The target is a FlgN family protein.

Target sequence: MNGTPEGYIQRLVEISKKKMDCLKSILSLTRAQTEAISEEGMDGLQSLIDQKQSKIDEINGLDEEFNACFTALKQKLGVKSLDEAGTLGIKGVKELQSLVSKIMGLLKEISEVERSNKEKANSLLSFLGAKIREIREGRKVSSAYSPAASLSPPSYFIDQKK

Starting nanobody (VHH) sequence: DVQLVESGGGLVQAGGSLGLSCAASGTIRYIEYMGWYRQAPGKQREMVATSSTFDFALYADSAKGRFTISRDNAKNTVYLQMNSLKPEDTAVYYCNYNGFDNKYGILDYWGQGTQVTVSS

Co-folded model of the target and the binder:
């Protein structure tokens, strides 16, 4: 890593650009999930989840790299924040601030699409449940249960392994 | 489930100070950003200040030099010290926790808001 403050800032800019690219991919994949939430589209959801996981893993590595670099920069400058570093006139700080602001915007945009997808998935489950009840009521002689009511759409969007 | 509880709002004279805090209750996995947004009547909600887990802070132009954000990761608590308050700072202030967890989680939690009123 370059030992000058400007070298540290440039590295943080590079890391932030990579993180932003990963988040743009995650946003695109999350929007593709919206299209897959349908009676006929559910088969494609696992592939989209796996692709998002790959990007999330990349971001975790970028965040570790960012933390190490930013900690070193703060120690070298004796500052506690990026704004404080900016008052020292270090080249690139304004670009870094702009990139972090854009990253925050992408996270919020992804979160909104995921919230909308959860609502769409819940509506689909309600519709399928009603459809199964109508089929059972229309065929009172059939006692078979449909497994479709056991679908769990939140697992297609969030996999928390605690 | 996570609930966010803001405190510290109220009425203050112009030029005065207020400290806001927001504590999370419940199980929290990973929060990348903890921050404050505000919404004045008839206006869009806007970011005021946000802090990352890496002690990286962003401020809106209107807040720079007057407001200071800090966080206590062990307590999952974020603070906003507001100094030199102006009547145009009058708004409902919301805390927001946002980020990814280590696997798949998207976290976007909002508090119910706390009113800050700055009288002239």
């Amino acid at each position: 890593m370059n030992g000058t403050p400007e070298g540290y800032i440039q590295r943080l800019v590079e890391i932030s650009k990579k993180k932003m690219d990963c988040l743009k991919s995650i946003l695109s994949l999350t929007r593709a999930q919206t299209e897959a939430i349908s009676e006929e589209g559910m088969d494609g959801l696992q592939s989209l989840i796996d692709q998002k996981q790959s990007k999330i893993d990349e971001i975790n590595g970028l965040d570790e790299e960012f933390n190490a670099c930013f900690t070193a920069l703060k120690q070298k400058l004796g500052v506690k924040s990026l704004d404080e570093a900016g008052t020292l006139g270090i080249k690139g700080v304004k670009e870094l601030q702009s990139l972090v602001s854009k990253i925050m915007g992408l996270l919020k945009e992804i979160s909104e699409v995921e919230r909308s997808n959860k609502e769409k998935a819940n509506s689909l489950l309600s519709f399928l449940g009603a459809k199964i009840r109508e089929i059972r009521e229309g065929r009172k002689v059939s006692s078979a249960y449909s497994p479709a009511a056991s679908l769990s759409p939140p697992s297609y969007f969030i996999d928390q392994k605690k | 489930d996570v609930q966010l509880v803001e405190s510290g709002g109220g009425l203050v004279q112009a030029g005065g100070s207020l400290g806001l805090s927001c504590a999370a209750s419940g199980t929290i996995r990973y929060i990348e950003y903890m921050g404050w947004y505000r919404q004045a009547p008839g206006k869009q909600r806007e970011m005021v200040a946000t802090s990352s887990t890496f002690d990286f802070a962003l401020y809106a132009d209107s807040a720079k030099g007057r407001f200071t954000i800090s966080r206590d990761n062990a307590k999952n608590t974020v603070y906003l010290q507001m100094n030199s308050l102006k009547p145009e700072d009058t708004a409902v202030y919301y805390c927001n926790y946002n980020g990814f967890d280590n696997k798949y989680g998207i976290l976007d939690y909002w508090g119910q808001g706390t009113q800050v009123t700055v009288s002239s």

All structures and outcomes here are computed predictions, and none has been tested experimentally.

The first variant is D101N/G105T, and predicted affinity rises sharply over the starting design. Neither of the original CDR3 residues keeps a steady contact with the target. Afterwards, binder Asn101 just grazes target Asp159, while Thr105 rests against target Glu114, taking over that contact from binder Ile106. Binder Tyr33 also picks up target Val100, and Ile106 picks up target Leu107. Threonine offers more surface and less backbone freedom than glycine, which may help seat the loop, but the effects of the two edits can't be separated. This variant becomes the baseline.

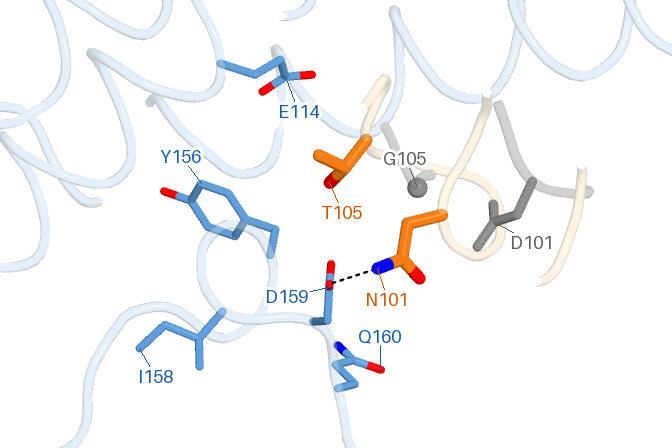
G105T and D101N with target Glu114, Asp159 and neighbors, showing old side chains in gray, new ones in orange and target residues in blue. Dashes in these pictures mark polar contacts in a single prediction; some don't hold up in repeat predictions, and the text doesn't count them.

With T50E/T105N, predicted binding is much weaker. In the baseline, binder Thr50 in CDR2 lies against target Met104, and Thr105 against target Glu114. The variant can't be placed reliably on the target, so there are no new contacts to read. A carboxylate beside a hydrophobic methionine is a plausible problem, though either edit could be responsible. Both are dropped.

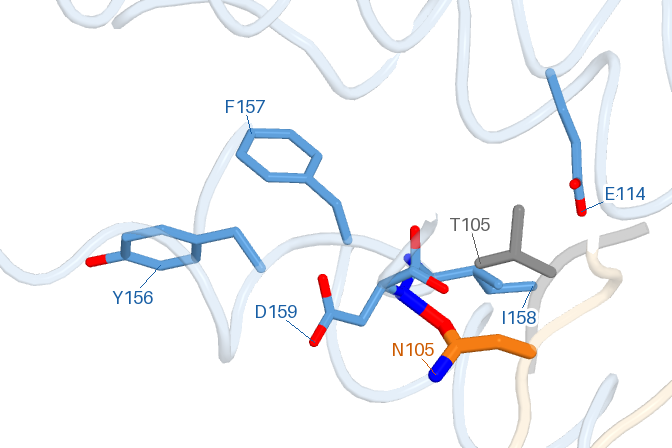
T105N with target Glu114 and the stretch from Tyr156 to Asp159.

F100W/Y104G improves predicted binding. Binder Phe100 in CDR3 contacts target Ile56 and Ile59, and the larger tryptophan keeps both while reaching target Leu23. Binder Tyr104 sits against target Ile49 and Gln53, whereas the glycine only brushes target Ile56. The pose shifts as well, and binder Tyr33 leaves target Val100. The indole may cover this aliphatic patch more fully, with the glycine giving the loop room to settle, but neither edit is tested alone. Both go into the baseline.

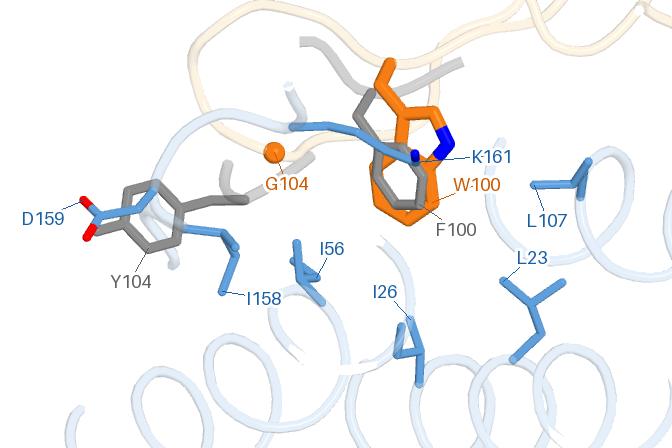
F100W and Y104G with target residues including Leu23, Ile26, Ile56 and Leu107.

Y30R/F56W is disfavored by the calculation. Binder Tyr30 in CDR1 makes only glancing contact with target Asp63. Arginine forms a salt bridge there, but also brings its positive charge close to target Lys19. In CDR2, Trp56 contacts target Leu82 and Val100 just as Phe56 does. Repulsion from the lysine, or extra bulk that finds no new partner, could account for the loss. The baseline stays as it is.

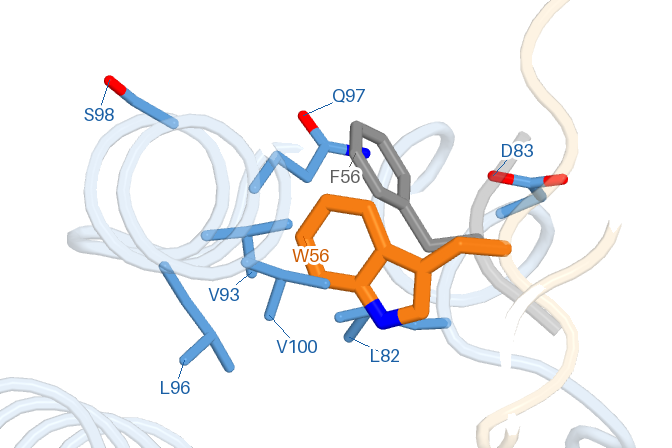
F56W with target residues including Leu82, Gln97 and Val100.

On G104S, predicted affinity falls. Where binder Gly104 only skims target Ile56, serine hydrogen bonds to target Gln53. Binder Tyr33 regains target Val100, and Ile106 adds a backbone hydrogen bond to target Glu114. These gains don't explain the result. Perhaps the loop prefers a conformation that comes most easily to glycine, which would also fit the earlier replacement of tyrosine. Gly104 stays.

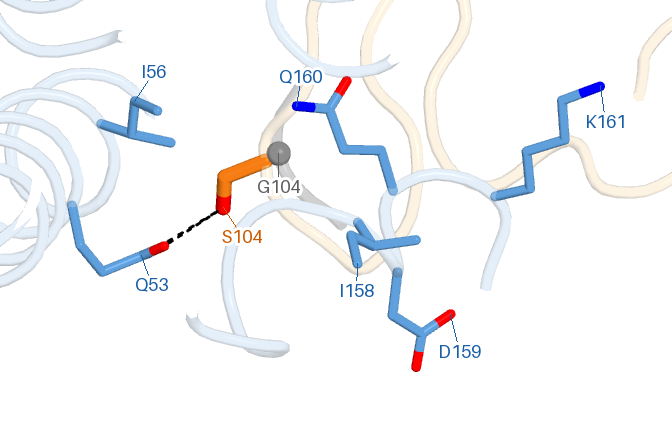
G104S with target Gln53, Ile56 and the stretch from Ile158 to Lys161.

D55G greatly reduces predicted binding. Binder Asp55 in CDR2 lightly touches target Lys80, Ser81 and Leu82, and glycine is similarly marginal against target Phe70, Lys80 and Ser81. Contacts also rearrange in CDR3: Trp100 takes over target Leu107 from Ile106, and Ile106 takes over target Glu114 from Thr105. Since the aspartate does little directly, it may matter for the shape of the CDR2 turn, which glycine could loosen. The edit is not kept.

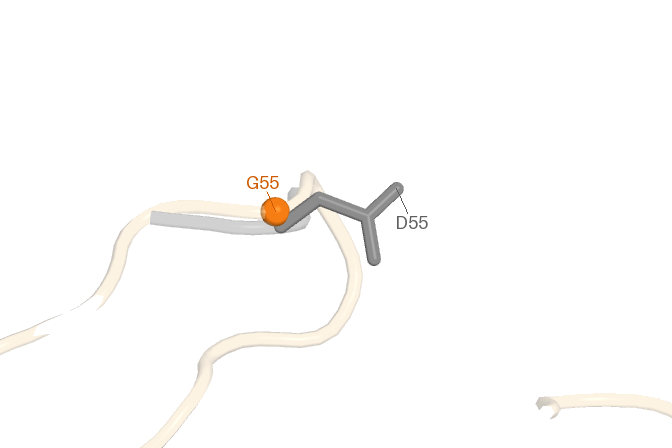
D55G, with the old binder superimposed on the new pose.

Next is A57V/N102R, for which predicted affinity falls steeply. Binder Ala57 grazes target Asp83, and valine adds only a light touch on target Ser81. Asn102 in CDR3 has no steady partner, while arginine lies against target Asn60 and forms a salt bridge with target Glu64. Alongside some gains elsewhere, binder Glu32 loses target Leu107 and Thr105 loses target Glu114. The contacts don't clearly explain so large a drop, and a new salt bridge evidently guarantees nothing. Neither edit is carried forward.

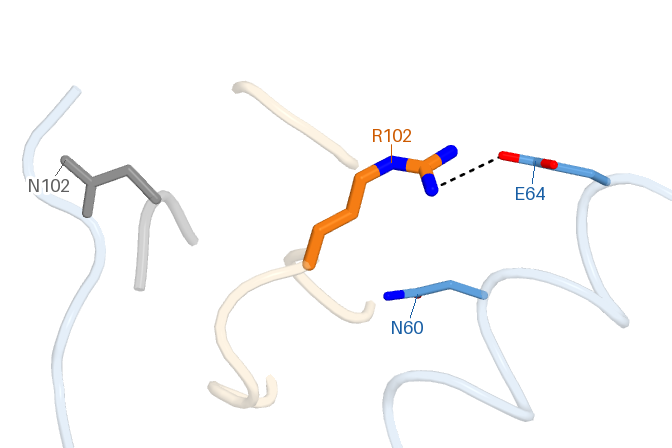
N102R with target Asn60 and Glu64, the old binder overlaid on the new pose.

E32Q leaves predicted binding essentially unchanged. Binder Glu32 in CDR1 forms a salt bridge with target Lys19 but sits near the like charge of target Asp63. Glutamine hydrogen bonds to both and keeps the contact with target Leu107. Giving up an attraction and a repulsion together plausibly comes out even. The baseline retains Glu32.

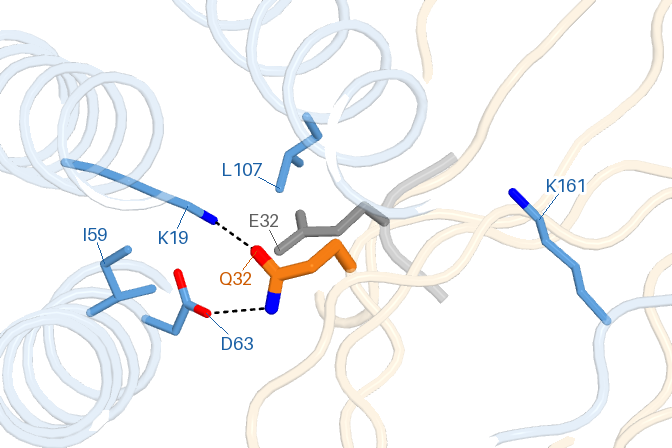
E32Q with target residues including Lys19, Asp63 and Leu107.

With A57T, predicted binding is weaker. The faint contact between binder Ala57 and target Asp83 disappears, and threonine finds no steady partner, which is little to explain the result with. Both threonine and the earlier valine branch at the beta carbon, so this part of CDR2 may prefer a small side chain, though valine is only seen alongside another edit. Ala57 stays.

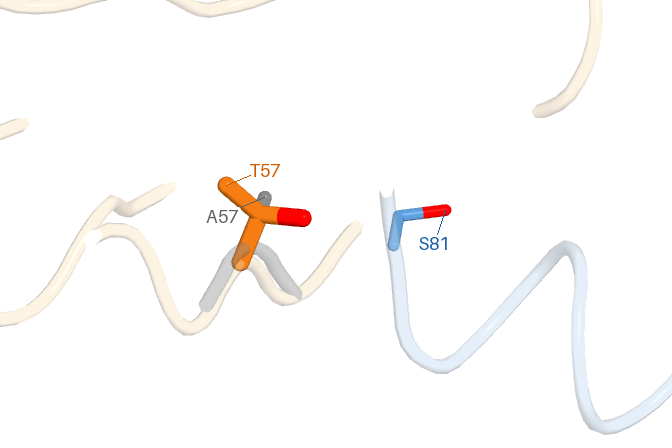
A57T with target Ser81, the old binder superimposed on the new pose.

Y33R/K103R is strongly disfavored by the calculation. Binder Tyr33 in CDR1 lies against target Met104 and Leu107, while Lys103 in CDR3 has no steady contact. The variant yields no dependable binding pose. Replacing an aromatic ring on a hydrophobic surface with a charged group is the likelier cause, although this pair alone can't establish that. Both edits are dropped.

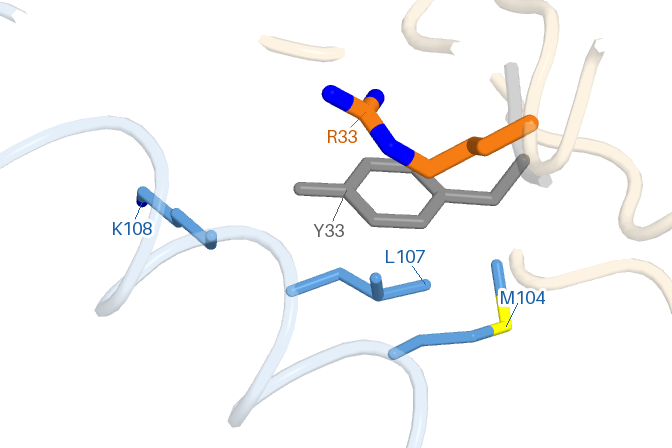
Y33R with target Met104, Leu107 and Lys108.

For F56I, predicted affinity rises. Binder Phe56 contacts target Leu82 and Val100, and isoleucine keeps these while adding target Phe66 and Phe70. A compact, branched side chain seems to fit among these hydrophobic residues better than a flat ring does, consistent with tryptophan reaching nothing new at this position. F56I joins the baseline.

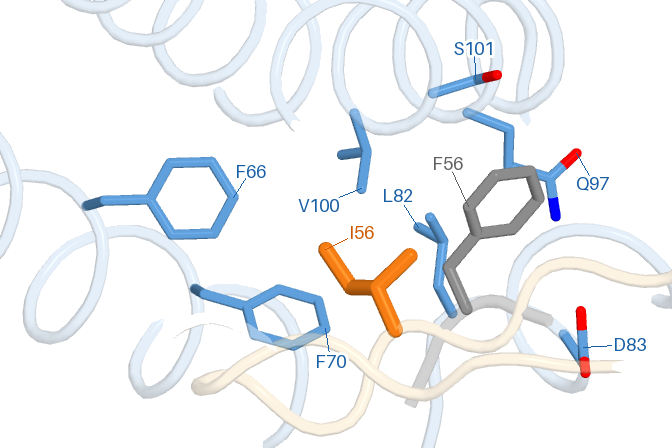
F56I with target residues including Phe66, Phe70, Leu82 and Val100.

N98Q reduces predicted binding. Binder Asn98 in CDR3 sits lightly against target Leu107, Lys108 and Ser111, and the longer glutamine makes fuller contact with the leucine and lysine. Binder Tyr33 gains packing and a hydrogen bond to the backbone at target Val100, but Ile106 loses target Ser111. The extra methylene may nudge neighboring residues out of position on this helix. Asn98 is retained.

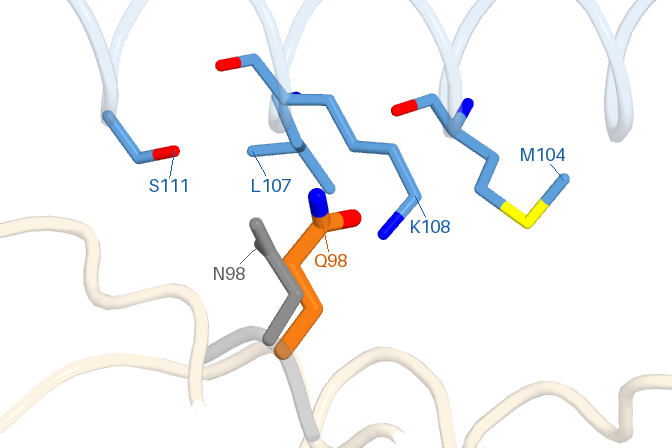
N98Q with target Met104, Leu107, Lys108 and Ser111.

At the same position, N98F gives weaker predicted binding than the baseline. The ring presses against target Leu107, Lys108 and Ser111, which asparagine only brushes. Binder Tyr33 and Trp100 gain contacts, but binder Leu58 loses target Gln97 and Thr105 loses target Glu114. As with glutamine, a larger residue appears to buy local contact at the expense of fit elsewhere, and the edit is discarded.

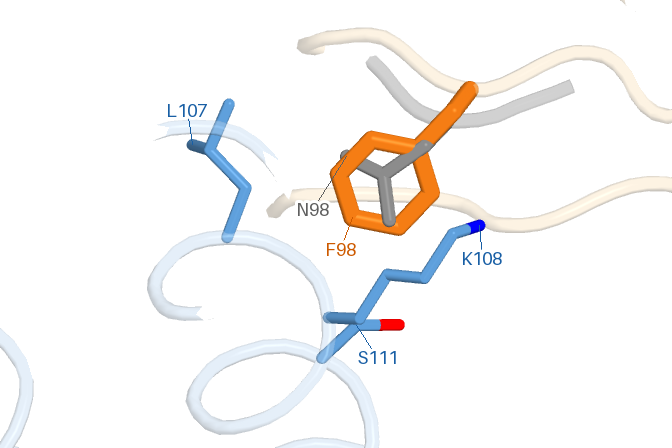
N98F with target Leu107, Lys108 and Ser111.

With Y30H, predicted affinity holds about level. In the current baseline, binder Tyr30 hydrogen bonds to target Asp63, whereas the shorter histidine hardly reaches it. That bond seems to be worth little, perhaps because water can satisfy the same groups. Tyr30 stays.

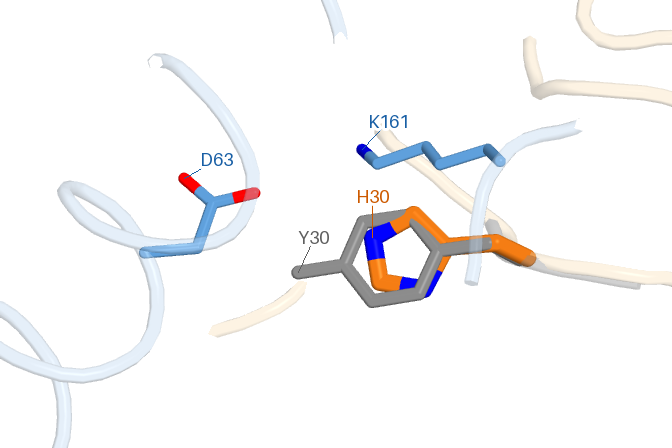
Y30H with target Asp63 and Lys161.

N98K/I106V makes predicted binding much weaker. Binder Lys98 replaces the light contacts of asparagine by lying against target Lys108, and binder Asp108 loses its salt bridge to that same lysine. Val106 keeps the isoleucine's contacts with target Leu107, Ile110 and Ser111 and adds a backbone hydrogen bond to target Glu114. A long, positive residue beside a target lysine is suspect, especially given the other enlargements at position 98, but the smaller valine may contribute too. Neither edit is kept.

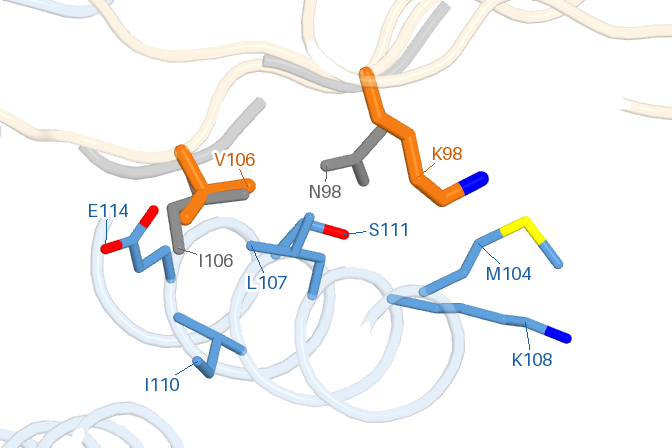
I106V and N98K with target residues including Leu107, Lys108, Ile110, Ser111 and Glu114.

I106L is favored by the calculation. Like isoleucine, binder Leu106 contacts target Leu107, Ile110 and Ser111. It adds a backbone hydrogen bond to target Glu114, and binder Trp100 now reaches target Ile26, although the salt bridge from binder Asp108 to target Lys108 is lost. The valine-containing variant gains the same hydrogen bond and loses the same bridge, so neither change alone explains the outcome. Leucine's shape may simply let CDR3 sit better on the helices. This variant becomes the baseline.

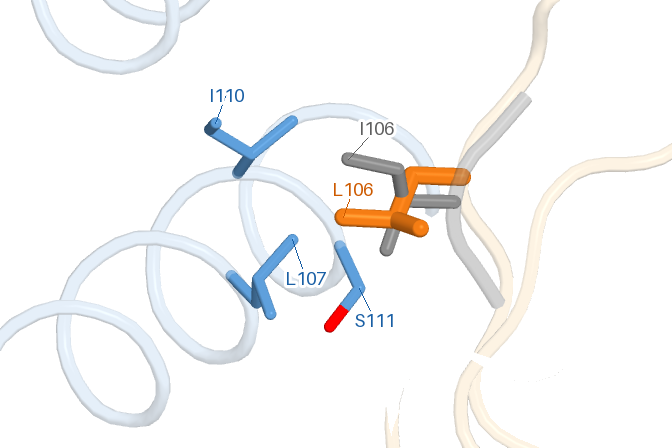
I106L with target Leu107, Ile110 and Ser111.

After I31V, predicted binding is about the same. Neither isoleucine nor valine at this CDR1 position makes steady contact with the target, so trimming one carbon presumably leaves the interface alone. The baseline keeps Ile31.

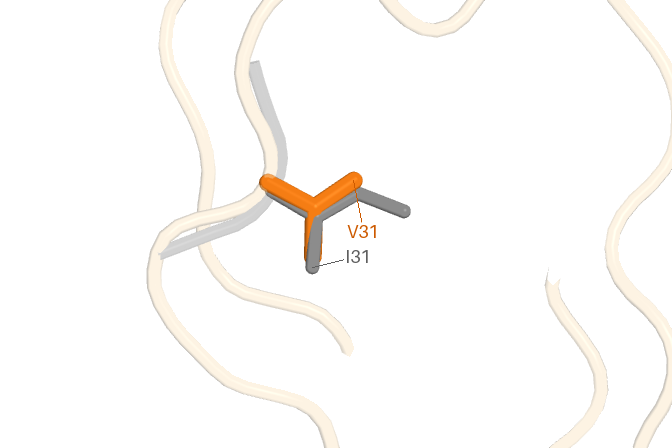
A close-up of I31V on the binder.

K103R on its own makes no appreciable difference to predicted affinity. Both side chains are positive, and neither holds a contact with the target. Although the baseline has changed since Y33R/K103R, this points to Y33R as the cause of that large drop. Lys103 stays.

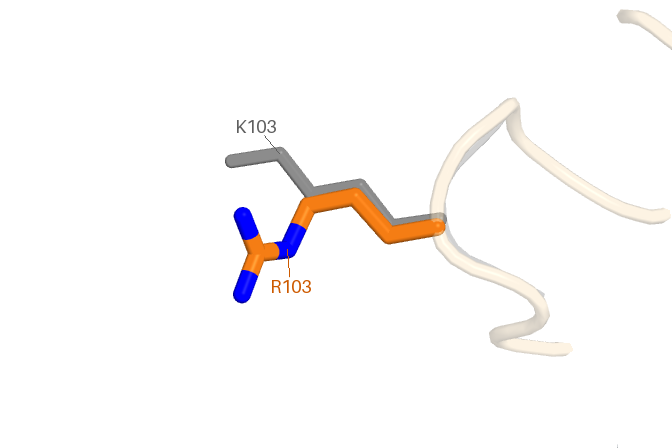
A close-up of K103R on the binder.

The best design overall is the baseline reached with I106L. It carries F56I/F100W/D101N/Y104G/G105T/I106L, its interface is modelled with confidence, and its predicted binding is much stronger than that of the starting design.

Final sequence: DVQLVESGGGLVQAGGSLGLSCAASGTIRYIEYMGWYRQAPGKQREMVATSSTFDIALYADSAKGRFTISRDNAKNTVYLQMNSLKPEDTAVYYCNYNGWNNKGTLLDYWGQGTQVTVSS

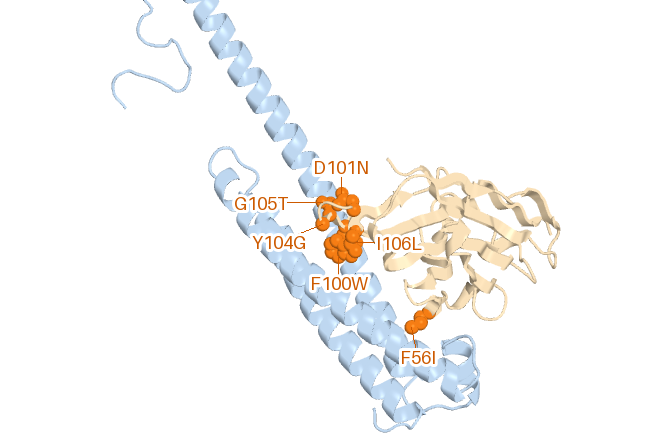
The whole final complex, with the target in pale blue, the binder in pale orange and side chains that differ from the start as orange spheres.

Against this target, the predictions favor well-fitted hydrophobic side chains along the helices. In CDR2, that means isoleucine at 56 against target Phe66, Phe70, Leu82 and Val100, flanked by binder Phe54 and Leu58. Target Met104 and Leu107 appear to want uncharged partners, with binder Tyr33 covering both and Thr50 on the methionine. In CDR3, leucine is favored at 106 against target Leu107, Ile110 and Ser111. Trp100 against target Ile26 and Ile56, and Thr105 against target Glu114, also belong to the favored interface, though each arrives as part of a pair of edits.

Around those positions, the calculation prefers short binder residues: Asn98, which hydrogen bonds to target Ser111 in the final model as binder Asp108 does, along with Gly104, Ala57 and Asp55. It accepts glutamate or glutamine at 32, beside target Lys19 and Asp63, and tolerates the conservative edits tried alone at 30, 31 and 103. The predictions argue against placing charge next to target Met104, enlarging binder positions 57, 98 or 104, putting glycine at 55, and counting on a new hydrogen bond or salt bridge without checking what shifts around it.